# Reshaping a minibinder against a Rhipicephalus lipocalin

The target was a putative lipocalin from Rhipicephalus: MGAILTRPVSICEMKRFVNTSERIWTVKSTNPAHVSCLFDIKRSINQGFIIYNRTFYFGRRRSSVPLRGVFHTGDPSWMITTTLDRLPYSIESFLYTNWNCSCAVVKVLAINRGRIVYYDLRVRNSSVKFNIDLGCKRQFHWFAGLGKLIYTSKCQRILYVEK

The starting binder was a 65-residue minibinder: MSRSARREAELRREIREVFERFNEARDDPDGDGAEADRLAIRLKALFLELAEAEERADDDDDDDD

Co-folded model of the target and the binder:
Amino acid sequence: MGAILTRPVSICEMKRFVNTSERIWTVKSTNPAHVSCLFDIKRSINQGFIIYNRTFYFGRRRSSVPLRGVFHTGDPSWMITTTLDRLPYSIESFLYTNWNCSCAVVKVLAINRGRIVYYDLRVRNSSVKFNIDLGCKRQFHWFAGLGKLIYTSKCQRILYVEK
Amino acid sequence: MSRSARREAELRREIREVFERFNEARDDPDGDGAEADRLAIRLKALFLELAEAEERADDDDDDDD
């Protein structure tokens, strides 16, 4: 029998973290894809699901994908994501969220063939410019190591210009 | 095709099949959500098995060559 790891209990839940009008940036990720300035914006949420747009840049090319995150009653820490046509996209497991819901560490089980499992450090826009919570940074490092930076301060200007 | 690659292909096929049943259960206006929750748990288990199969690919490739 292997060792049982004790991890910090999350102060906020996945549904509370994603239920915001703020942009949620992916600051670091172990996803091998070469994307930058990745953020999610909620469009709607109810008891059963969330609809959100995921926007990212691949080089100079901007892409935006509408996604549907489906909740279930058995375990509030994860969701199944689909396209709006309800085709499978991934499973997102929120391994850690900090006390004021400003950041989260998310394990992504993607269905694509390039990289199936990766970890994200996600941060609400109001926190990304200043000090990212040490708890989230430590938890990301614990699960994922260094990761790759996806967000830089230039990302704020890209949003402004792209209007 | 290696043993790991065959397992991955089988898991991806099963995930898509279970996903169709999951969507049907979510659409059932008479359902209480229990079947959809059961299928969601199964989908998560299948995704975890897929991730494990990918991790084993390097360990198994020498034996399968």

All structures and binding outcomes described here were predicted by computer rather than measured.

## Design 1

Swapping the binder's asparagine 23 to aspartate and alanine 40 to isoleucine gave a predicted affinity far below that of the starting design. Asn23 had hydrogen-bonded to the target's Arg86, and Ala40 had rested against its Trp78. The variant could not be placed reliably, so its contacts were unknown. Isoleucine branches close to the backbone and may have fitted this helical site poorly. The start remained the running best.

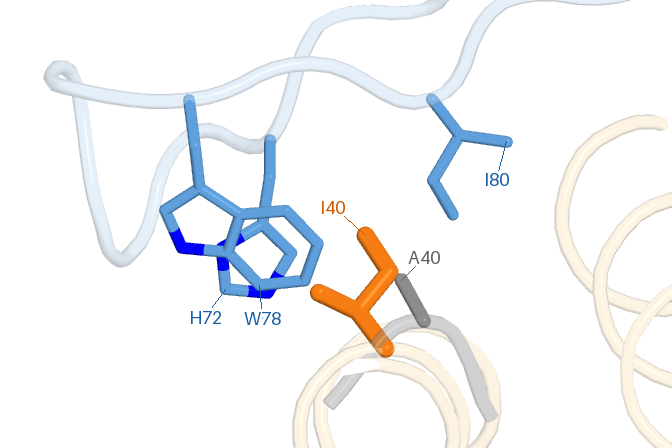
Alanine 40 to isoleucine near target His72, Trp78 and Ile80, with the old side chain gray, the new one orange and target residues blue. Throughout, dashed lines are the polar contacts of just the one model drawn; the description keeps to bonds found in a majority of the models.

## Design 2

A variant with arginine 12 to glutamine and alanine 51 to glutamate was built from the running best. It was predicted to be the weaker binder and was dropped. Arg12 had hydrogen-bonded to the backbone of target Ile111, while Ala51 had grazed target Ile116 and Val117. No dependable complex emerged, but a charge beside those hydrophobic residues may have been unwelcome.

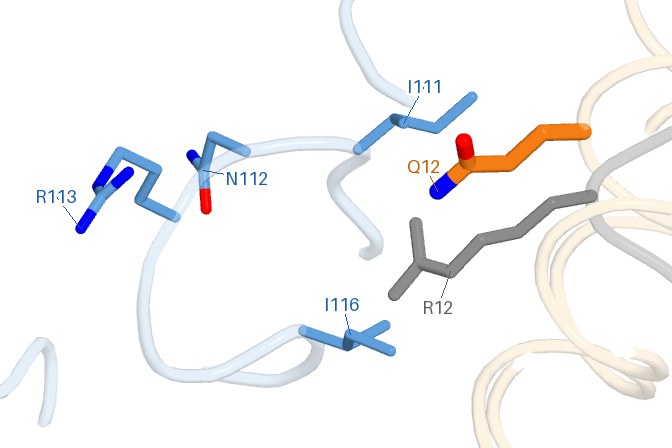
Arginine 12 to glutamine near target Ile111, Asn112, Arg113 and Ile116.

## Design 3

Arginine 16 to lysine, alanine 40 to leucine and leucine 43 to lysine were expected to leave the binder far less able to bind. The original residues had brushed the target's Pro88, leaned on its Trp78 and covered its Ile80, respectively. The new arrangement was uncertain, though burying a charged lysine against target Ile80 was a plausible cost. None of the swaps was kept.

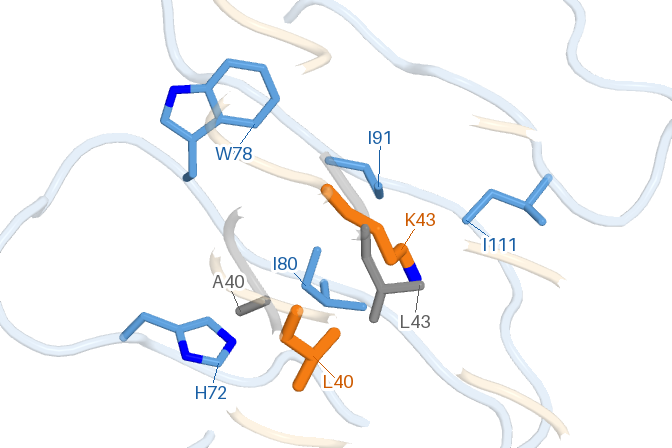
Alanine 40 to leucine and leucine 43 to lysine near target Trp78, Ile80 and Ile91.

## Design 4

Predicted binding after arginine 12 to phenylalanine, aspartate 37 to threonine and leucine 43 to phenylalanine was sharply reduced, and the design was discarded. The old side chains had supplied hydrogen bonds to the target's Ile111 backbone and Thr73, plus packing against its Ile80. Two bulky rings might have crowded the interface, but there was no trustworthy structure to confirm it.

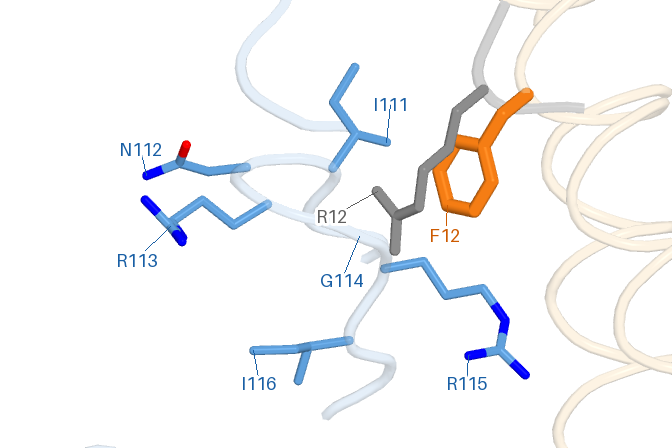
Arginine 12 to phenylalanine beside the target loop from Ile111 to Ile116.

## Design 5

The computed affinity conferred by arginine 12 to lysine, asparagine 23 to glutamate, arginine 26 to glutamine and alanine 40 to tyrosine trailed that of the running best, which stayed in place. The first three positions had all hydrogen-bonded to target backbone: Arg12 at Ile111, Asn23 at Arg86, and Arg26 at Gly48 and Phe71. Ala40 had touched target Trp78. With the variant's placement unresolved, no single swap could be blamed.

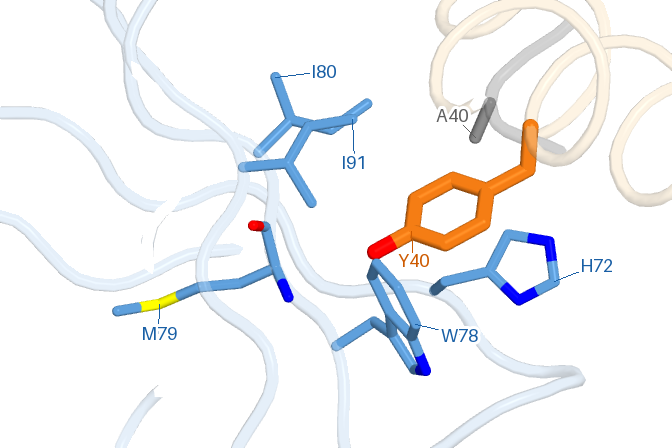
Alanine 40 to tyrosine near target His72, Trp78 and Ile80.

## Design 6

The variant with alanine 36 to lysine and alanine 40 to methionine, built from the starting design, was predicted to be much the stronger binder. It became the running best.

Both swaps lay on the binder's second helix. Ala36 had made no lasting contact, whereas Lys36 hydrogen-bonded to the backbone of target Phe71. Ala40 had reached only target Trp78, but Met40 spread across the target's Val70, Phe71, His72, Trp78 and Ile80. Methionine is long, unbranched and flexible, which probably let it follow this largely hydrophobic surface, although the two swaps were not tested separately. Nearby, binder Asp37 engaged target Thr73 more closely, while binder Phe22 and Arg26 let go of target Ile80 and Gly48, respectively.

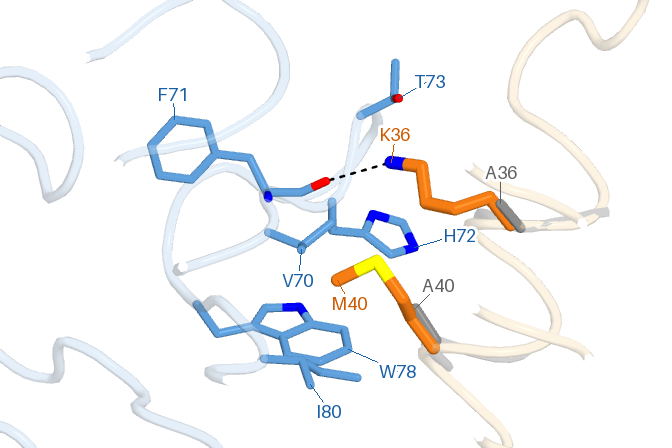
Alanine 40 to methionine and alanine 36 to lysine near target Val70, Phe71, His72, Trp78 and Ile80.

## Design 7

Arginine 12 to lysine and isoleucine 15 to arginine were expected to leave the binder about as able to bind, and were not adopted. Lys12 lost the hydrogen bond to the target's Ile111 backbone, and Arg15 only skimmed that residue, as Ile15 had. Either the bond was dispensable, or gains elsewhere, including a salt bridge from binder Asp27 to target Arg68, compensated.

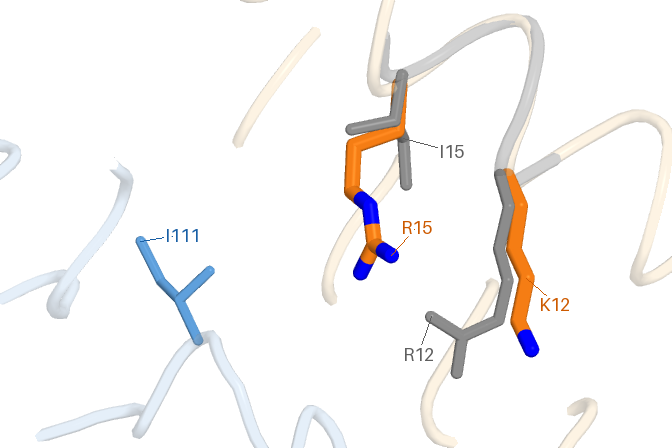
Arginine 12 to lysine and isoleucine 15 to arginine near target Ile111, with the old binder overlaid on the new pose.

## Design 8

After lysine 36 to isoleucine, methionine 40 to phenylalanine, lysine 44 to arginine and alanine 51 to leucine, modelled binding fell steeply, and the running best stood. Lys44 had lain against target Trp78 and Ile91, with Ala51 just reaching target Val117. The new contacts could not be established. However, an isoleucine side chain cannot repeat Lys36's hydrogen bond to target Phe71, and a rigid ring may not have followed the surface that Met40 covered.

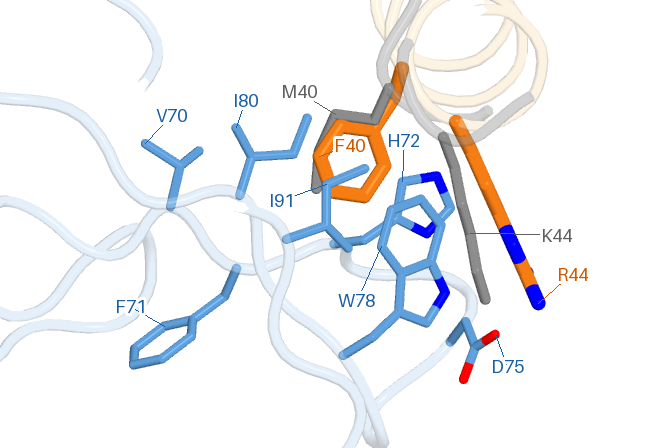
Methionine 40 to phenylalanine and lysine 44 to arginine near target His72, Trp78, Ile80 and Ile91.

## Design 9

With phenylalanine 19 to lysine, phenylalanine 22 to histidine, methionine 40 to leucine and phenylalanine 47 to leucine, predicted affinity lagged far behind the running best. Phe19 had covered target Ile80, Thr82 and Pro88, Phe22 had met target Val70, and Phe47 had sat on target Ser90, Ile91, Leu109 and Ile111. Making these residues polar or smaller while also replacing Met40 probably removed too much hydrophobic packing. The design found no convincing fit and was set aside.

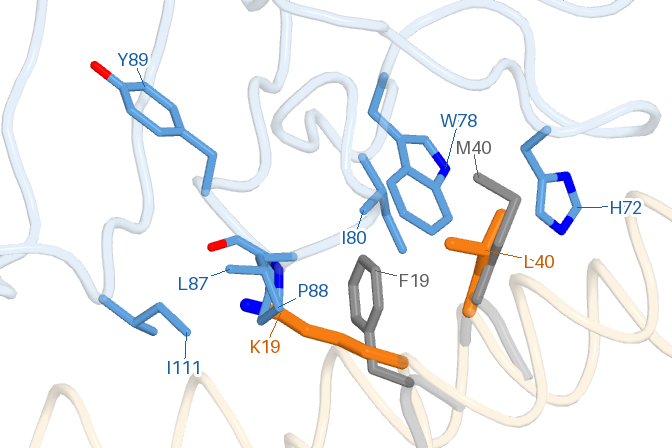
Methionine 40 to leucine and phenylalanine 19 to lysine, overlaid on the earlier pose near target Trp78, Ile80 and Pro88.

## Design 10

Arginine 12 to glutamine, aspartate 27 to tyrosine and alanine 51 to phenylalanine were built into the running best. The result was computed to be a much weaker binder, with no settled position, and was not kept. Besides replacing Arg12, which bonded to target Ile111, it removed the charge behind Asp27's salt bridge to target Arg86. Phenylalanine may also have been too large where Ala51 had grazed target Val117.

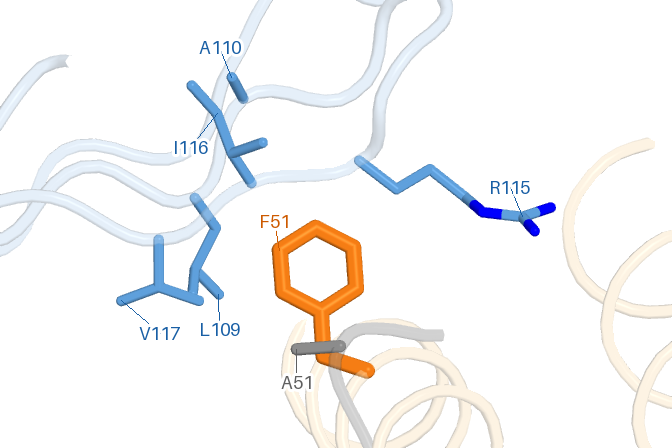
Alanine 51 to phenylalanine near target Leu109, Ile116 and Val117.

## Design 11

Arginine 16 to tyrosine, isoleucine 41 to glutamate, glutamate 54 to glutamine and aspartate 64 to asparagine were expected to leave the binder better able to bind. All four were carried into the new running best.

On the first helix, Arg16 had lacked a stable partner, but Tyr16 lay against the target's Pro88 and Ile111, nonpolar surfaces suited to a ring. On the second, Ile41 had touched target His72 and Trp78, whereas Glu41 gave up the tryptophan and added a hydrogen bond to the histidine. Gln54 kept Glu54's packing against target Ile116 and added hydrogen bonds to the backbone of target Gly114 and Ile116, plausibly because an amide can donate hydrogen bonds where a carboxylate cannot. Binder position 64 made no persistent contact either way. The gain could not be assigned to one swap.

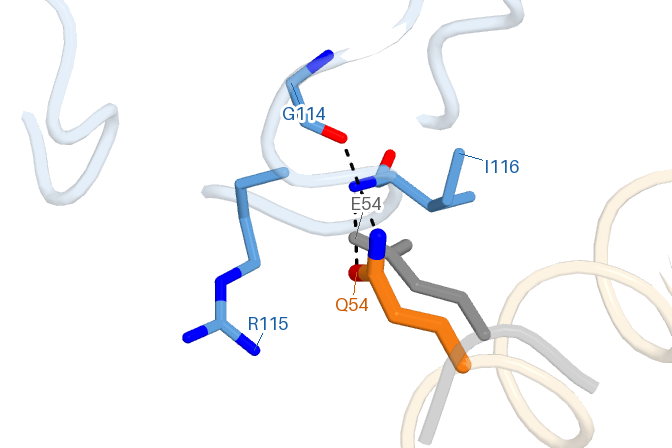
Glutamate 54 to glutamine near target Gly114, Arg115 and Ile116.

## Design 12

Binding after glutamate 8 to methionine, phenylalanine 19 to alanine and phenylalanine 47 to tyrosine improved, at least in prediction, and this design became the running best.

Met8 lightly touched target Ile116, where Glu8 had had no regular partner. Ala19 kept target Pro88 but surrendered Phe19's contacts with target Ile80, Thr82 and Leu87. Tyr47 met the same target residues as Phe47: Ser90, Ile91, Leu109, Ala110 and Ile111. These contacts did not readily explain the gain. Perhaps the first helix settled differently, since binder Arg12, Phe22 and Arg26 gained packing against target Ile111, Ile80 and Arg68, respectively.

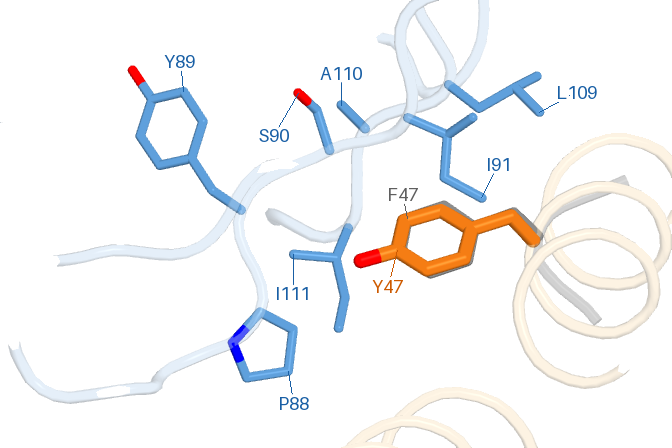
Phenylalanine 47 to tyrosine near target Ser90, Ile91, Leu109, Ala110 and Ile111.

## Design 13

The modelled affinity conferred by arginine 12 to threonine, glutamate 41 to alanine and leucine 48 to glutamine fell far short of the running best, which was retained. Arg12 had hydrogen-bonded to the backbone of target Ile111 and Asn112, Glu41 had bonded to target His72, and Leu48 had pressed against target Leu109. No reliable structure resulted, but shorter or more polar side chains could have weakened all three sites.

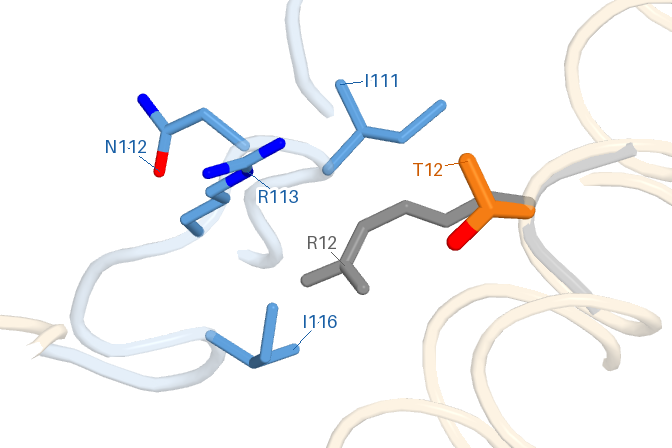
Arginine 12 to threonine, overlaid on the earlier pose near target Ile111 and Asn112.

## Design 14

A variant with glutamate 24 to leucine, aspartate 27 to serine and leucine 50 to lysine was built next. It was predicted to be a far weaker binder and was dropped. Glu24 had only brushed target Arg86, Asp27 had paired with that residue's charge, and Leu50 had nestled against target Ile111 and Ile116. Although the new geometry was uncertain, losing a salt bridge and putting a charge beside two isoleucines were likely liabilities.

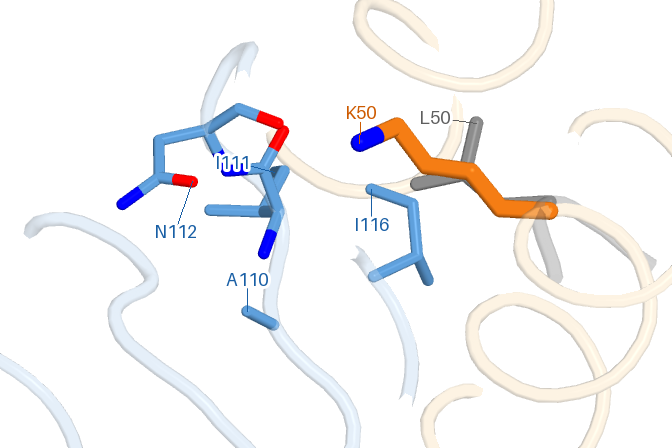
Leucine 50 to lysine, overlaid on the earlier pose near target Ile111 and Ile116.

## Design 15

Alanine 9 to glutamate and glycine 33 to aspartate were expected to leave binding much as it was, and neither was kept. The original residues had no consistent target contacts. Glu9 just reached target Arg113, and Asp33, in the loop between the binder's helices, rested on target Thr73. These small additions may have been offset when binder Phe22 and Arg26 lost their packing against target Ile80 and Arg68.

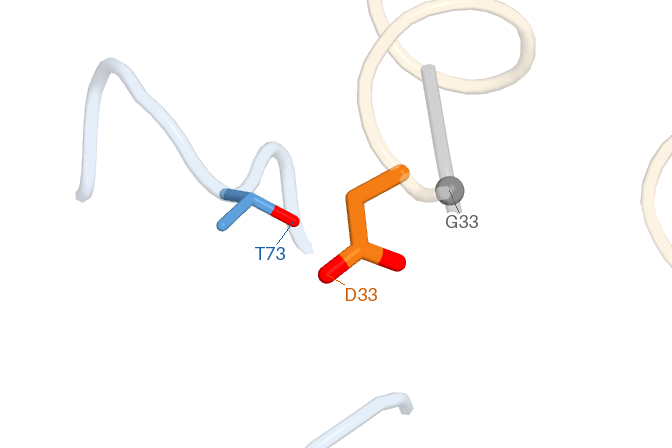
Glycine 33 to aspartate near target Thr73.

## Design 16

Computed binding after phenylalanine 22 to isoleucine, arginine 26 to lysine, methionine 40 to histidine and leucine 48 to asparagine was greatly reduced, so the running best held. Phe22 and Met40 had shared the target's Val70 and Ile80, Arg26 had lain along its Arg68 and Val70, and Leu48 had met its Leu109. The variant could not be positioned with confidence, perhaps because polar residues at binder positions 40 and 48 matched their hydrophobic partners poorly.

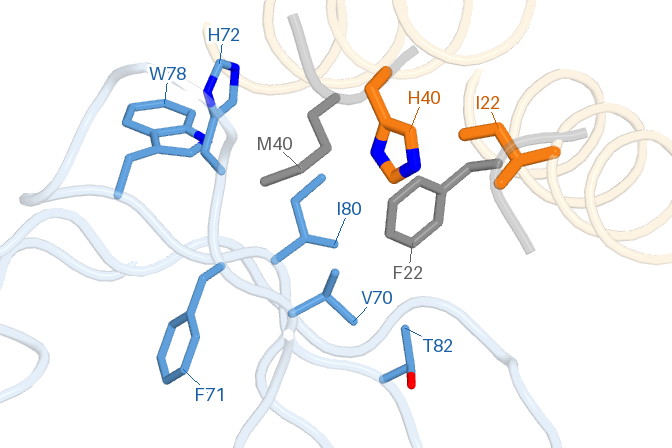
Methionine 40 to histidine and phenylalanine 22 to isoleucine near target Val70, Trp78 and Ile80.

## Design 17

Arginine 12 to lysine, asparagine 23 to arginine, aspartate 37 to asparagine and methionine 40 to leucine gave a predicted affinity far below the running best and were discarded. The replaced residues had held the target's Ile111 loop, Arg86, Thr73 and Trp78 patch, respectively. Without a credible complex the cause stayed open, though binder Arg23 might have repelled target Arg86, and leucine might have lacked methionine's reach.

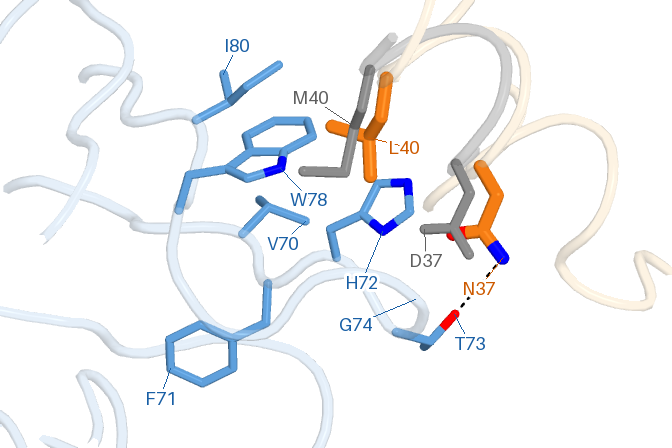
Methionine 40 to leucine and aspartate 37 to asparagine near target His72, Thr73 and Trp78.

## Design 18

The variant with glutamate 17 to arginine and aspartate 65 to asparagine was predicted to be neither appreciably stronger nor weaker, and was not adopted. Neither binder position, one in the first helix and the other at the chain's end, engaged the target steadily before or after, which probably explained why even a charge reversal mattered little.

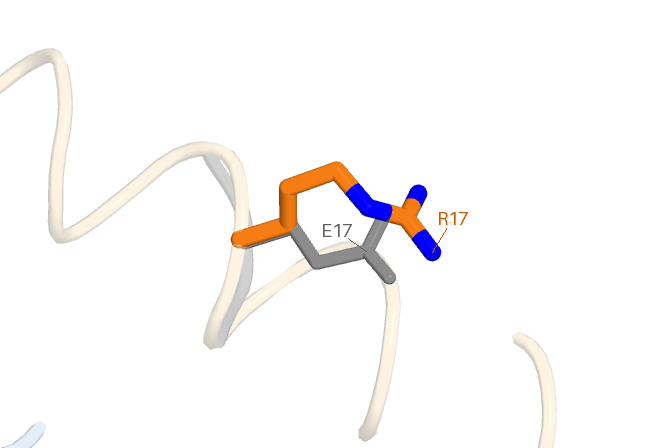
Glutamate 17 to arginine, with no target residue close enough to draw.

## Design 19

Valine 18 to leucine, asparagine 23 to isoleucine, arginine 26 to tyrosine and glutamine 54 to methionine were expected to leave the binder far less able to bind, and were not kept. Position 18 stayed off the interface. Tyr26 retained packing against target Arg68 and Val70, added target Phe49, and removed a positive charge near the target's arginines. Ile23 and Met54 still touched target Arg86 and Ile116, respectively, but lost their hydrogen bonds to the target backbone. Binder Arg12 also lost its bond to target Asn112. Hydrophobic contact apparently could not replace these polar links.

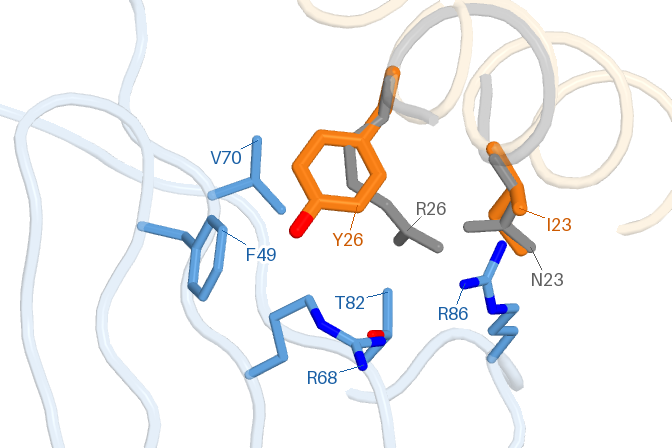
Arginine 26 to tyrosine and asparagine 23 to isoleucine near target Phe49, Arg68, Val70 and Arg86.

## The final design and what the target wants

The overall best was design 12, which carried the swaps from designs 6 and 11 along with its own. Its interface was modelled with confidence, and it was predicted to bind far better than the start.

Its sequence was: MSRSARRMAELRREIYEVAERFNEARDDPDGDGAEKDRLMERLKALYLELAEAQERADDDDDDND

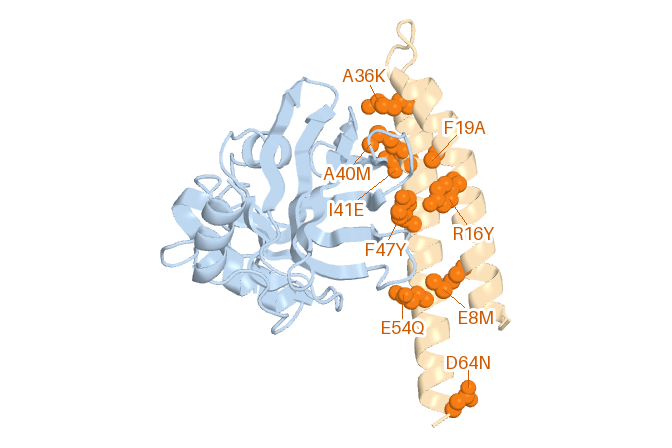
The final complex, with the target pale blue, the binder pale orange and side chains that differ from the start as orange spheres.

The predictions favored hydrophobic cover for the target's strands. Binder Met40, Phe22 and Leu43 covered the patch around target Val70, Trp78 and Ile80, while an aromatic ring at binder position 47 and leucines at 48 and 50 covered target Ile91, Leu109, Ile111 and Ile116. Methionine was the only replacement at position 40 to appear in an improved design, though all came with other swaps. Beside target Pro88, the favored binder had tyrosine at 16 and needed only alanine at 19.

Around this core, the predictions favored polar side chains. Binder Asn23, Lys36, Gln54 and the possibly replaceable Arg12 bonded to target backbone, while acidic residues at binder positions 27, 37 and 41 met target Arg86, Thr73 and His72, respectively. As far as combined swaps could show, the changes to avoid were charged or polar residues in the hydrophobic core, branched or ring-shaped replacements for Met40, larger residues at binder position 51, and trading the rim's hydrogen bonds for hydrophobic contact alone.